# Substitutions in an antibody Fv modelled against a DUF1876 domain-containing protein

The target was a DUF1876 domain-containing protein from Pseudonocardiaceae.

Target sequence: MRLHIDDTAGTVLATATLTDENDESLSASGQFRPADTTTSGSRYELAAARALQRLSDALIIAADRSA

Starting Fv, numbered sequentially along each chain: VH: QVQLVQSGAEVKKPGSSVKVSCKASGGTLRYLYISWVRQAPGQGLEWMGWILARIGDTNYAQKFQGRVIITADESSNTAYMELNSLKSEDTAVYYCAKLPPPFYYDSSGNNLDDEDIWGQGTMVTVSS VL: DIVLTQTPLSLPVSLGDQASISCRSSQSLLKDDPFIGLHWYLQKPGQSPKLLIYKVSNRASGVPDRFSGSGSGTDFTLKISRVEAEDLGVYFCSQTFGDYPVTFGAGTKLELK

Computed backbone of the complex, before any changes:
């Protein structure tokens, strides 16, 4: 699994990618949003957490389709 | 396939609130982003916000921030949109929809899911 | 917010005509960015909208191949090679960009002459 964070012009975008043994991948993104509070955490941590949560959900959705 | 069925038409007075329901059948809302989109008579589509039912994660269009509350109840498999402080310009058909989320892609660059699902729409009329 | 401008607002056609609908965005929508998308919906009379094309050029499930989308940057086009009666209605473009607000164009009504 790879996690990449891009901080361009104040936009923080995290991308989480899971690649299988056949080189097929699934990617999910998370952003720090303007409405997010800045009082408790890093913008990078919020963006990364969203990306990872969405990747987990996407894997569950994919598993349900093949069942 | 998941289907979305909305509550019936409503007539409201200015200053009141409306709460529209969107019940899913044929699958769970748990992992879906449910959007709310409205359409005033003879006009185009306007996105209001979305919710992820599993965690209650919401995102609102700035125009509606502070007046709209989007919620979901997993036990009843139902999403809700509440619009407060109604004005005559809030007269519209309100749709709930599962739209392809802009957060996923596979190694081919495709979305996780290219299917959209729309409720039938709920007419909300605001008049004195 | 990204503004989408559709032209024309009304497109009278005869059945069998080719039709072309334009959507122009106020900001560049890079085709190769996986989190940015330009989408097309059709709303037939009395119905909810339905996805037609996603991410510029990909036909949604069940959409006939007479529909095609193209474009990049700020300029996008939906084409119908041979209009059929079931194609009549209002076409909307829409943009998505990660967690940013979704927006729609004002619509193009495809109608018989």
């Amino acid at each position: 699994m790879r996690l990449h964070i891009d901080d361009t012009a104040g936009t923080v975008l995290a991308t989480a990618t899971l690649t299988d043994e056949n080189d097929e991948s699934l990617s999910a993104s998370g952003q720090f949003r303007p409405a997010d509070t800045t009082t408790s955490g890093s913008r990078y941590e919020l963006a990364a957490a969203r990306a990872l949560q969405r990747l987990s959900d996407a894997l569950i959705i994919a598993a349900d389709r093949s069942a | 396939q998941v289907q979305l069925v909305q509550s019936g038409a409503e007539v409201k007075k200015p200053g009141s609130s409306v709460k529209v329901s969107c019940k899913a059948s044929g699958g769970t809302l748990r992992y879906l982003y449910i959007s709310w989109v409205r359409q005033a008579p003879g006009q185009g589509l306007e996105w209001m916000g979305w919710i992820l039912a599993r965690i209650g994660d919401t995102n609102y269009a700035q125009k509606f921030q502070g007046r709209v509350i989007i919620t979901a109840d997993e036990s009843s498999n139902t999403a809700y949109m509440e619009l407060n402080s109604l004005k005559s310009e809030d007269t519209a058909v309100y749709y709930c929809a599962k739209l392809p989320p802009p957060f996923y892609y596979d190694s081919s660059g495709n979305n996780l899911d290219d299917e959209d699902i729309w409720g039938q729409g709920t007419m909300v009329t605001v008049s004195s | 917010d990204i503004v989408l401008t559709q032209t024309p607002l009304s497109l009278p056609v005869s059945l069998g005509d080719q039709a072309s609908i334009s959507c122009r965005s106020s900001q560049s929508l890079l085709k190769d960015d996986p989190f940015i998308g330009l989408h097309w919906y059709l709303q037939k009379p009395g119905q909810s909208p339905k996805l037609l094309i996603y991410k510029v050029s990909n036909r949604a499930s069940g959409v006939p191949d007479r529909f095609s989308g193209s474009g990049s940057g700020t300029d996008f086009t939906l084409k119908i090679s041979r209009v059929e009666a079931e194609d009549l209605g209002v076409y909307f473009c829409s943009q998505t960009f990660g967690d940013y607000p979704v927006t729609f164009g004002a619509g193009t009504k495809l109608e018989l002459k």

All structures and binding effects described here were computed, and however plausible, none was measured.

## Heavy-chain L52A and Y104F, light-chain F35D

The first mutant combined heavy-chain L52A and Y104F with light-chain F35D. In the starting template, L52 grazed target Q53 and D57, Y104 packed against target A28, R54 and A58, and F35 lay on target L13, T15 and S29. Predicted affinity was lower. F104 kept the tyrosine's contacts, A52 made no stable contact, and D35 offered only a hydrogen bond to target S29. Losing aromatic cover over the target's strands may have contributed.

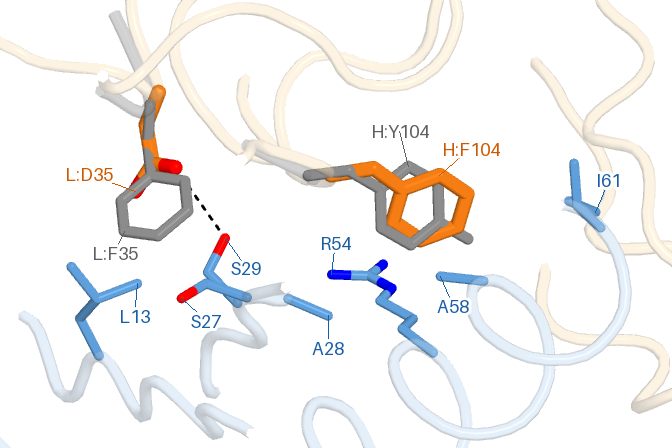
Heavy-chain Y104F and light-chain F35D near target L13, S29, R54 and A58, with old side chains gray, new ones orange and target residues blue. Throughout, dashed lines are the polar contacts of just the one model drawn; only those that persist from model to model count as bonds in the text.

## Heavy-chain Y104N

Y104N placed a small amide in CDR-H3, where the tyrosine bridged target strand residue A28 and helix residues R54 and A58. The substitution was predicted to be neutral. N104 retained only the A28 contact, suggesting that the ring's helix packing was dispensable.

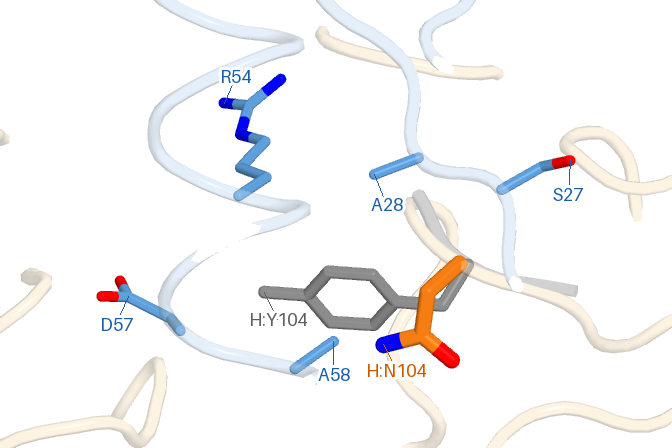
Heavy-chain Y104N near target A28, R54 and A58.

## Heavy-chain Y31F, Y105H and D106N

Y31F, Y105H and D106N were introduced together. Y31 rested on target D57, I60 and I61, Y105 packed and paired backbones with target S27, and D106 skimmed target S25 and L26. Predicted affinity was essentially unchanged. F31 preserved the helix packing, H105 kept only the backbone hydrogen bond, and N106 packed against target L26. Neither tyrosine hydroxyl appeared essential.

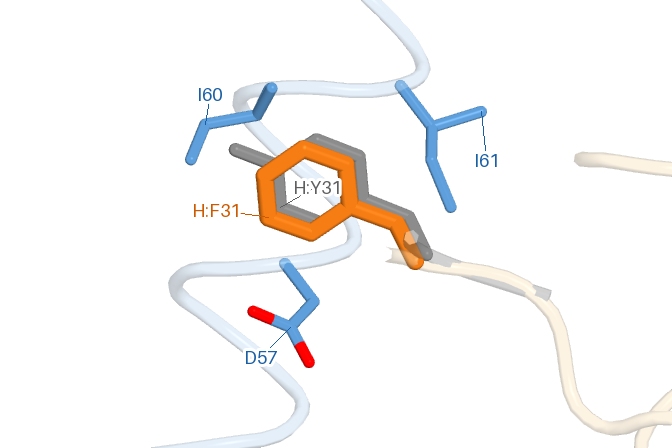
Heavy-chain Y31F beside target D57, I60 and I61.

## Heavy-chain Y31E, I55M and D106P

This mutant carried Y31E, at the contact with target D57, I60 and I61, along with I55M and D106P, whose original residues lightly touched target Q53 and target S25 and L26, respectively. A large predicted loss followed, and no binding mode could be modelled reliably. Glutamate near an acidic, partly hydrophobic surface may have been unfavorable, as may proline in the strand-pairing loop.

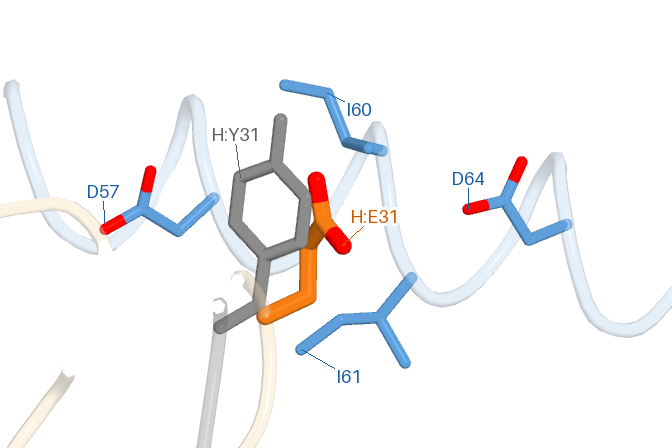
Heavy-chain Y31E near target D57, I60, I61 and D64.

## Heavy-chain W50D, F103W and Y105Q

W50D changed a residue marginally touching target R33, while F103W and Y105Q changed residues that paired backbones with target S29 and S27 and packed on target R54 and S27, respectively. The mutant underperformed the template in silico. Both backbone bonds survived and W103 added packing on target A28 and S29, but D50 made no stable contact and Q105 lost its packing. Heavy-chain Y104 shifted from target A28 and R54 toward L26, possibly crowded by the indole.

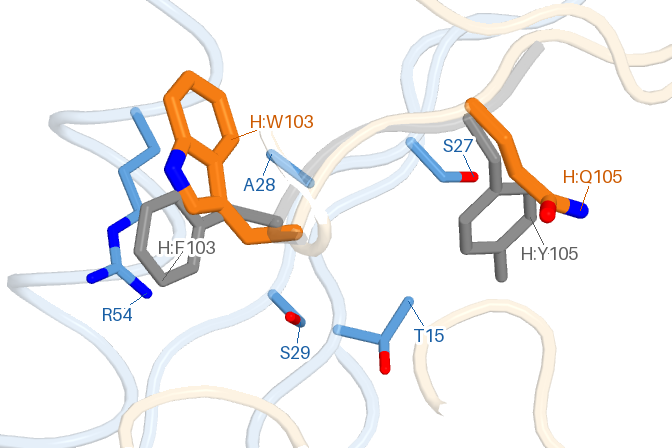
Heavy-chain F103W and Y105Q near target S27, A28, S29 and R54.

## Heavy-chain L52R, T58Y and Y105K

L52R and T58Y altered CDR-H2 residues at the fringes of target Q53 and D57 and of target R33, respectively, and Y105K altered the partner of target S27. The combination was predicted to be deleterious. R52 formed a salt bridge with target D57, Y58 stayed peripheral, and K105 kept the S27 contacts. However, light-chain D99 lost its salt bridge to target R33 and heavy-chain S107 lost a hydrogen bond to target S25, which may have offset the new ion pair.

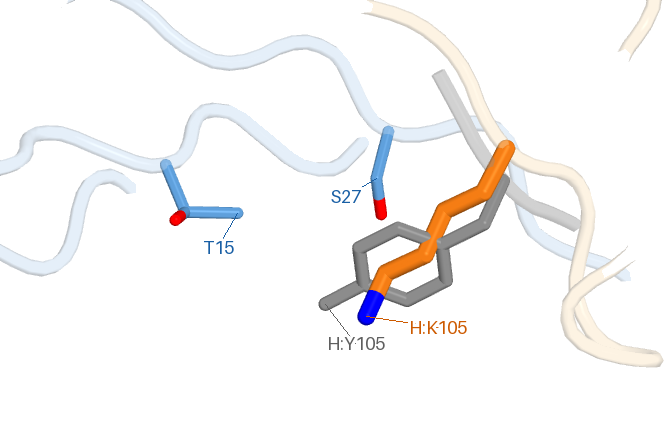
Heavy-chain Y105K beside target T15 and S27.

## Heavy-chain D57N

D57N removed the charge from a CDR-H2 residue that formed a salt bridge with target R33. There was no appreciable predicted gain or loss. N57 made no lasting contact, and light-chain D99 also lost its bridge to R33. Heavy-chain N59 gained a hydrogen bond to that arginine, perhaps compensating.

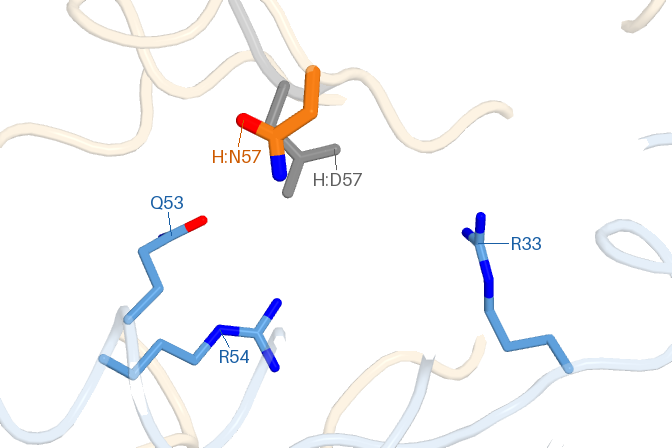
Heavy-chain D57N near target R33, Q53 and R54.

## Heavy-chain L52F and L112I, light-chain D99Y

Heavy-chain L52F and L112I accompanied light-chain D99Y. L52 lay near target Q53 and D57, while L112 packed on target A58 and I61 and bonded to target R65 through its backbone. D99 engaged target Q31 and formed salt bridges with target R33 and R54. Predicted affinity was much lower, and the complex could not be modelled with confidence. Removing the carboxylate between the arginines was a plausible cause, although it was not tested alone.

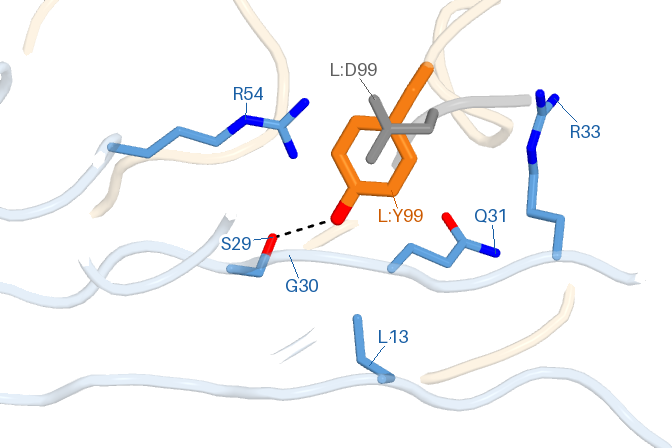
Light-chain D99Y near target Q31, R33 and R54.

## Heavy-chain L52Y

L52Y alone replaced the leucine that only brushed target Q53 and D57. This mutant outperformed the template in silico and replaced it. Y52 packed on and hydrogen-bonded to target D57, and heavy-chain R54 and N59 gained packing on target D57 and R33, respectively. Tyrosine probably supplied both the reach and the hydrogen-bond donor that leucine lacked.

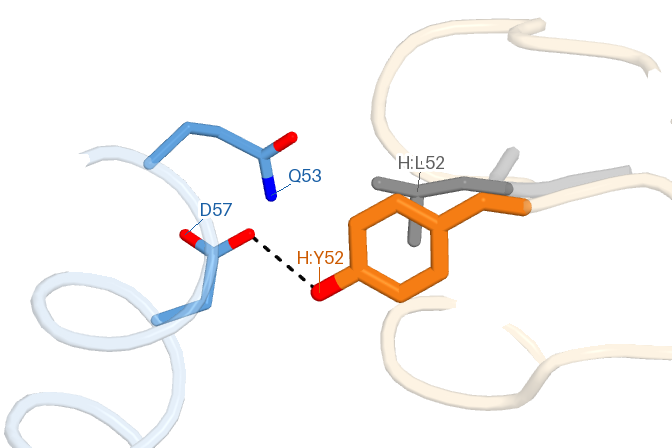
Heavy-chain L52Y beside target Q53 and D57.

## Heavy-chain R54Y

R54Y replaced the CDR-H2 arginine that packed against target D57 and formed a salt bridge with it. The substitution was predicted to be strongly deleterious. Y54 packed on target Q53 instead, suggesting that a ring could not substitute for charge pairing with the aspartate.

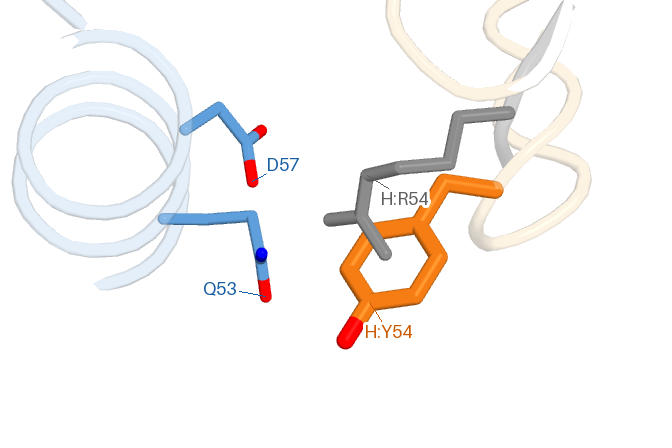
Heavy-chain R54Y beside target Q53 and D57.

## Heavy-chain T28S, light-chain I36Y and Y100S

Heavy-chain T28S and light-chain I36Y changed residues without stable target contacts, while light-chain Y100S changed a hydrogen-bond partner of target T11. The result was a predicted gain, and all three substitutions entered the template. S100 bonded to target Q31, and heavy-chain S107 recovered a hydrogen bond to target S25 that had lapsed with L52Y. S28 and Y36 stayed out of contact. The smaller serine may have fitted better beside Q31, but its contribution was not isolated.

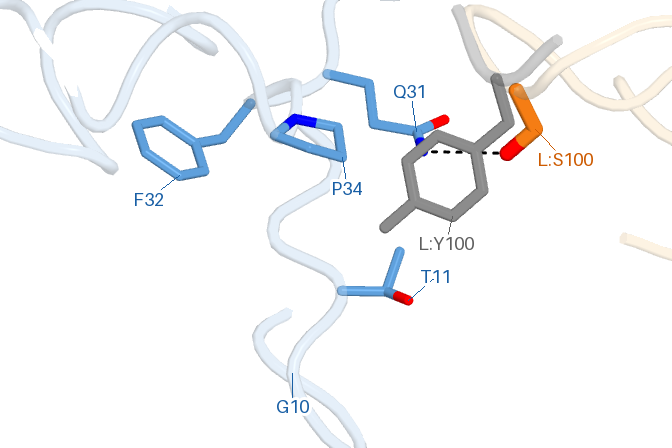
Light-chain Y100S near target T11 and Q31.

## Heavy-chain L112P, light-chain D33N and L38F

Heavy-chain L112P was combined with light-chain D33N and L38F. In this template, L112 packed on target L26, D33 grazed target L13, and L38 had no stable target contact. Predicted affinity was higher, and the mutant became the template. The new residues reproduced the old contacts, and light-chain F35 added packing on target S27. The contacts explained little, although proline may have stiffened CDR-H3.

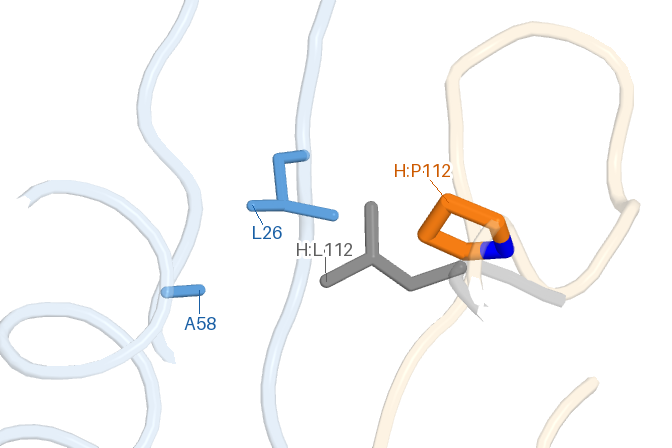
Heavy-chain L112P near target L26 and A58.

## Heavy-chain Y31W

Y31W enlarged the CDR-H1 ring lying on target D57 and I61. The mutant performed on a par with the template in silico. W31 kept both contacts and reached target I60, suggesting that this surface accepted a larger ring without rewarding it.

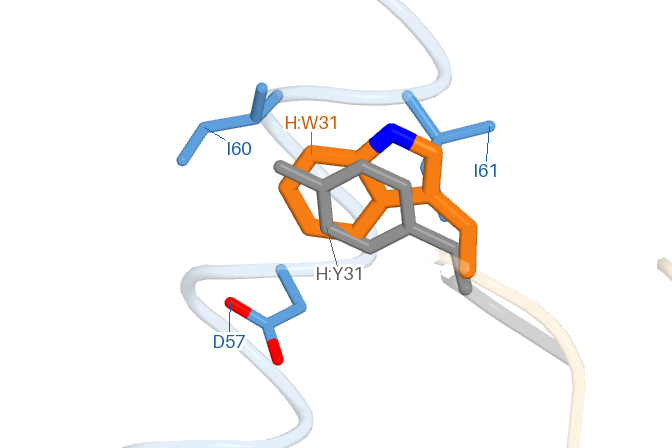
Heavy-chain Y31W beside target D57, I60 and I61.

## Heavy-chain F103Q

F103Q replaced the ring that packed on target R54, at a residue whose backbone paired with target S29. Predicted affinity was far lower. Q103 still touched R54 but lost the backbone bond, while heavy-chain Y104 and P112 lost contact with target R54 and L26, respectively. The phenyl ring probably helped seat CDR-H3 along the strand.

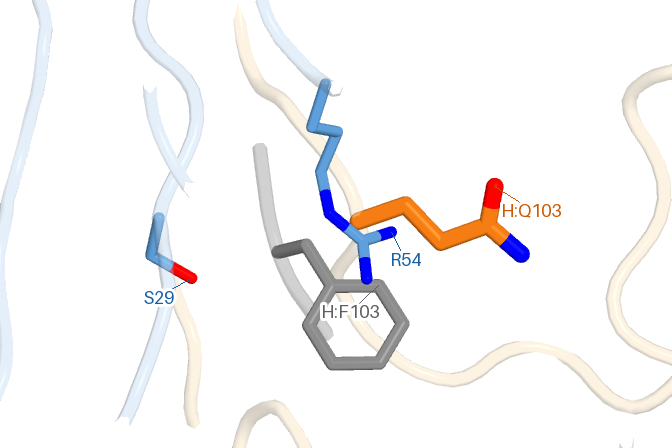
Heavy-chain F103Q beside target S29 and R54.

## Heavy-chain Y31K

Y31K put a flexible cation in place of the ring on target D57 and I61. It produced a predicted loss. K31 only grazed target I60 and formed no salt bridge with target D57, on which heavy-chain R54 also stopped packing. Together with the other position 31 variants, this suggested a preference for aromatic packing over either charge.

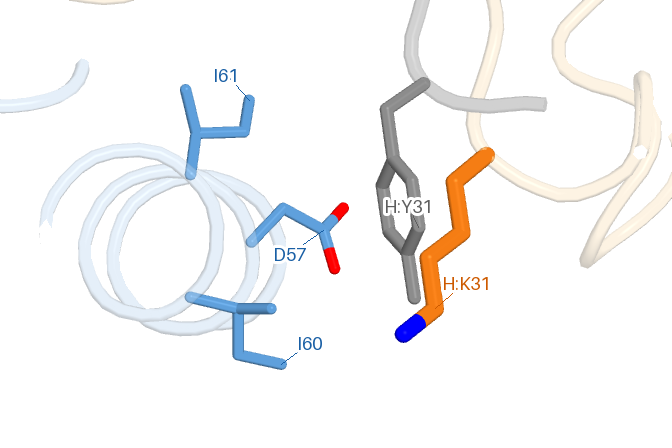
Heavy-chain Y31K near target D57, I60 and I61.

## Heavy-chain Y33F

Y33F removed the hydroxyl from a CDR-H1 tyrosine hydrogen-bonded to target R54. The effect was predicted to be neutral. F33 packed on that arginine and heavy-chain D57 gained a salt bridge to it, which may have offset the lost bond.

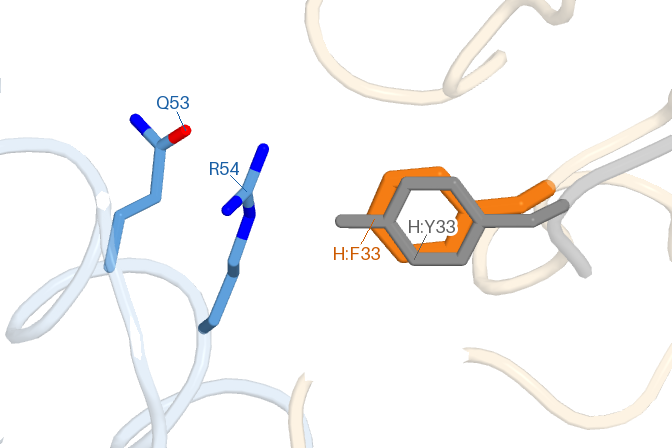
Heavy-chain Y33F near target Q53 and R54.

## The final design and the target's preferences

The best design carried heavy-chain T28S, L52Y and L112P and light-chain D33N, I36Y, L38F and Y100S. Its interface was modelled confidently, and its predicted affinity was much higher than that of the starting Fv.

Final sequence: VH: QVQLVQSGAEVKKPGSSVKVSCKASGGSLRYLYISWVRQAPGQGLEWMGWIYARIGDTNYAQKFQGRVIITADESSNTAYMELNSLKSEDTAVYYCAKLPPPFYYDSSGNNPDDEDIWGQGTMVTVSS VL: DIVLTQTPLSLPVSLGDQASISCRSSQSLLKDNPFYGFHWYLQKPGQSPKLLIYKVSNRASGVPDRFSGSGSGTDFTLKISRVEAEDLGVYFCSQTFGDSPVTFGAGTKLELK

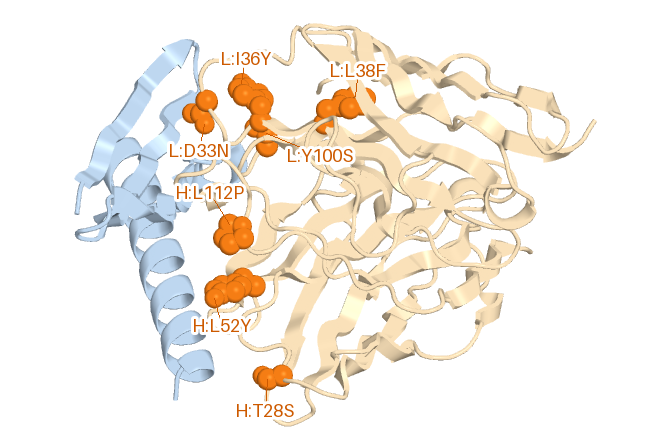
The final complex, with the target pale blue, the binder pale orange and side chains differing from the start as orange spheres.

On the target helix, the predictions favored arginine at heavy-chain 54 and tyrosine at heavy-chain 52, both engaging target D57, with an aromatic residue at heavy-chain 31 lying over target I61. Along the target strand, they favored backbone pairing of heavy-chain 103, 105 and 107 with target S29, S27 and S25, supported by phenylalanine at 103. Less directly, since the evidence came from combined substitutions, they favored an aromatic residue at light-chain 35 and aspartate at light-chain 99, facing target R33 and R54.

Heavy-chain Y33F, D57N and Y104N were tolerated in silico, so not every contact appeared necessary. The clearest changes to avoid were removing the heavy-chain R54 charge, replacing heavy-chain F103 with glutamine, and placing a charged residue at heavy-chain 31.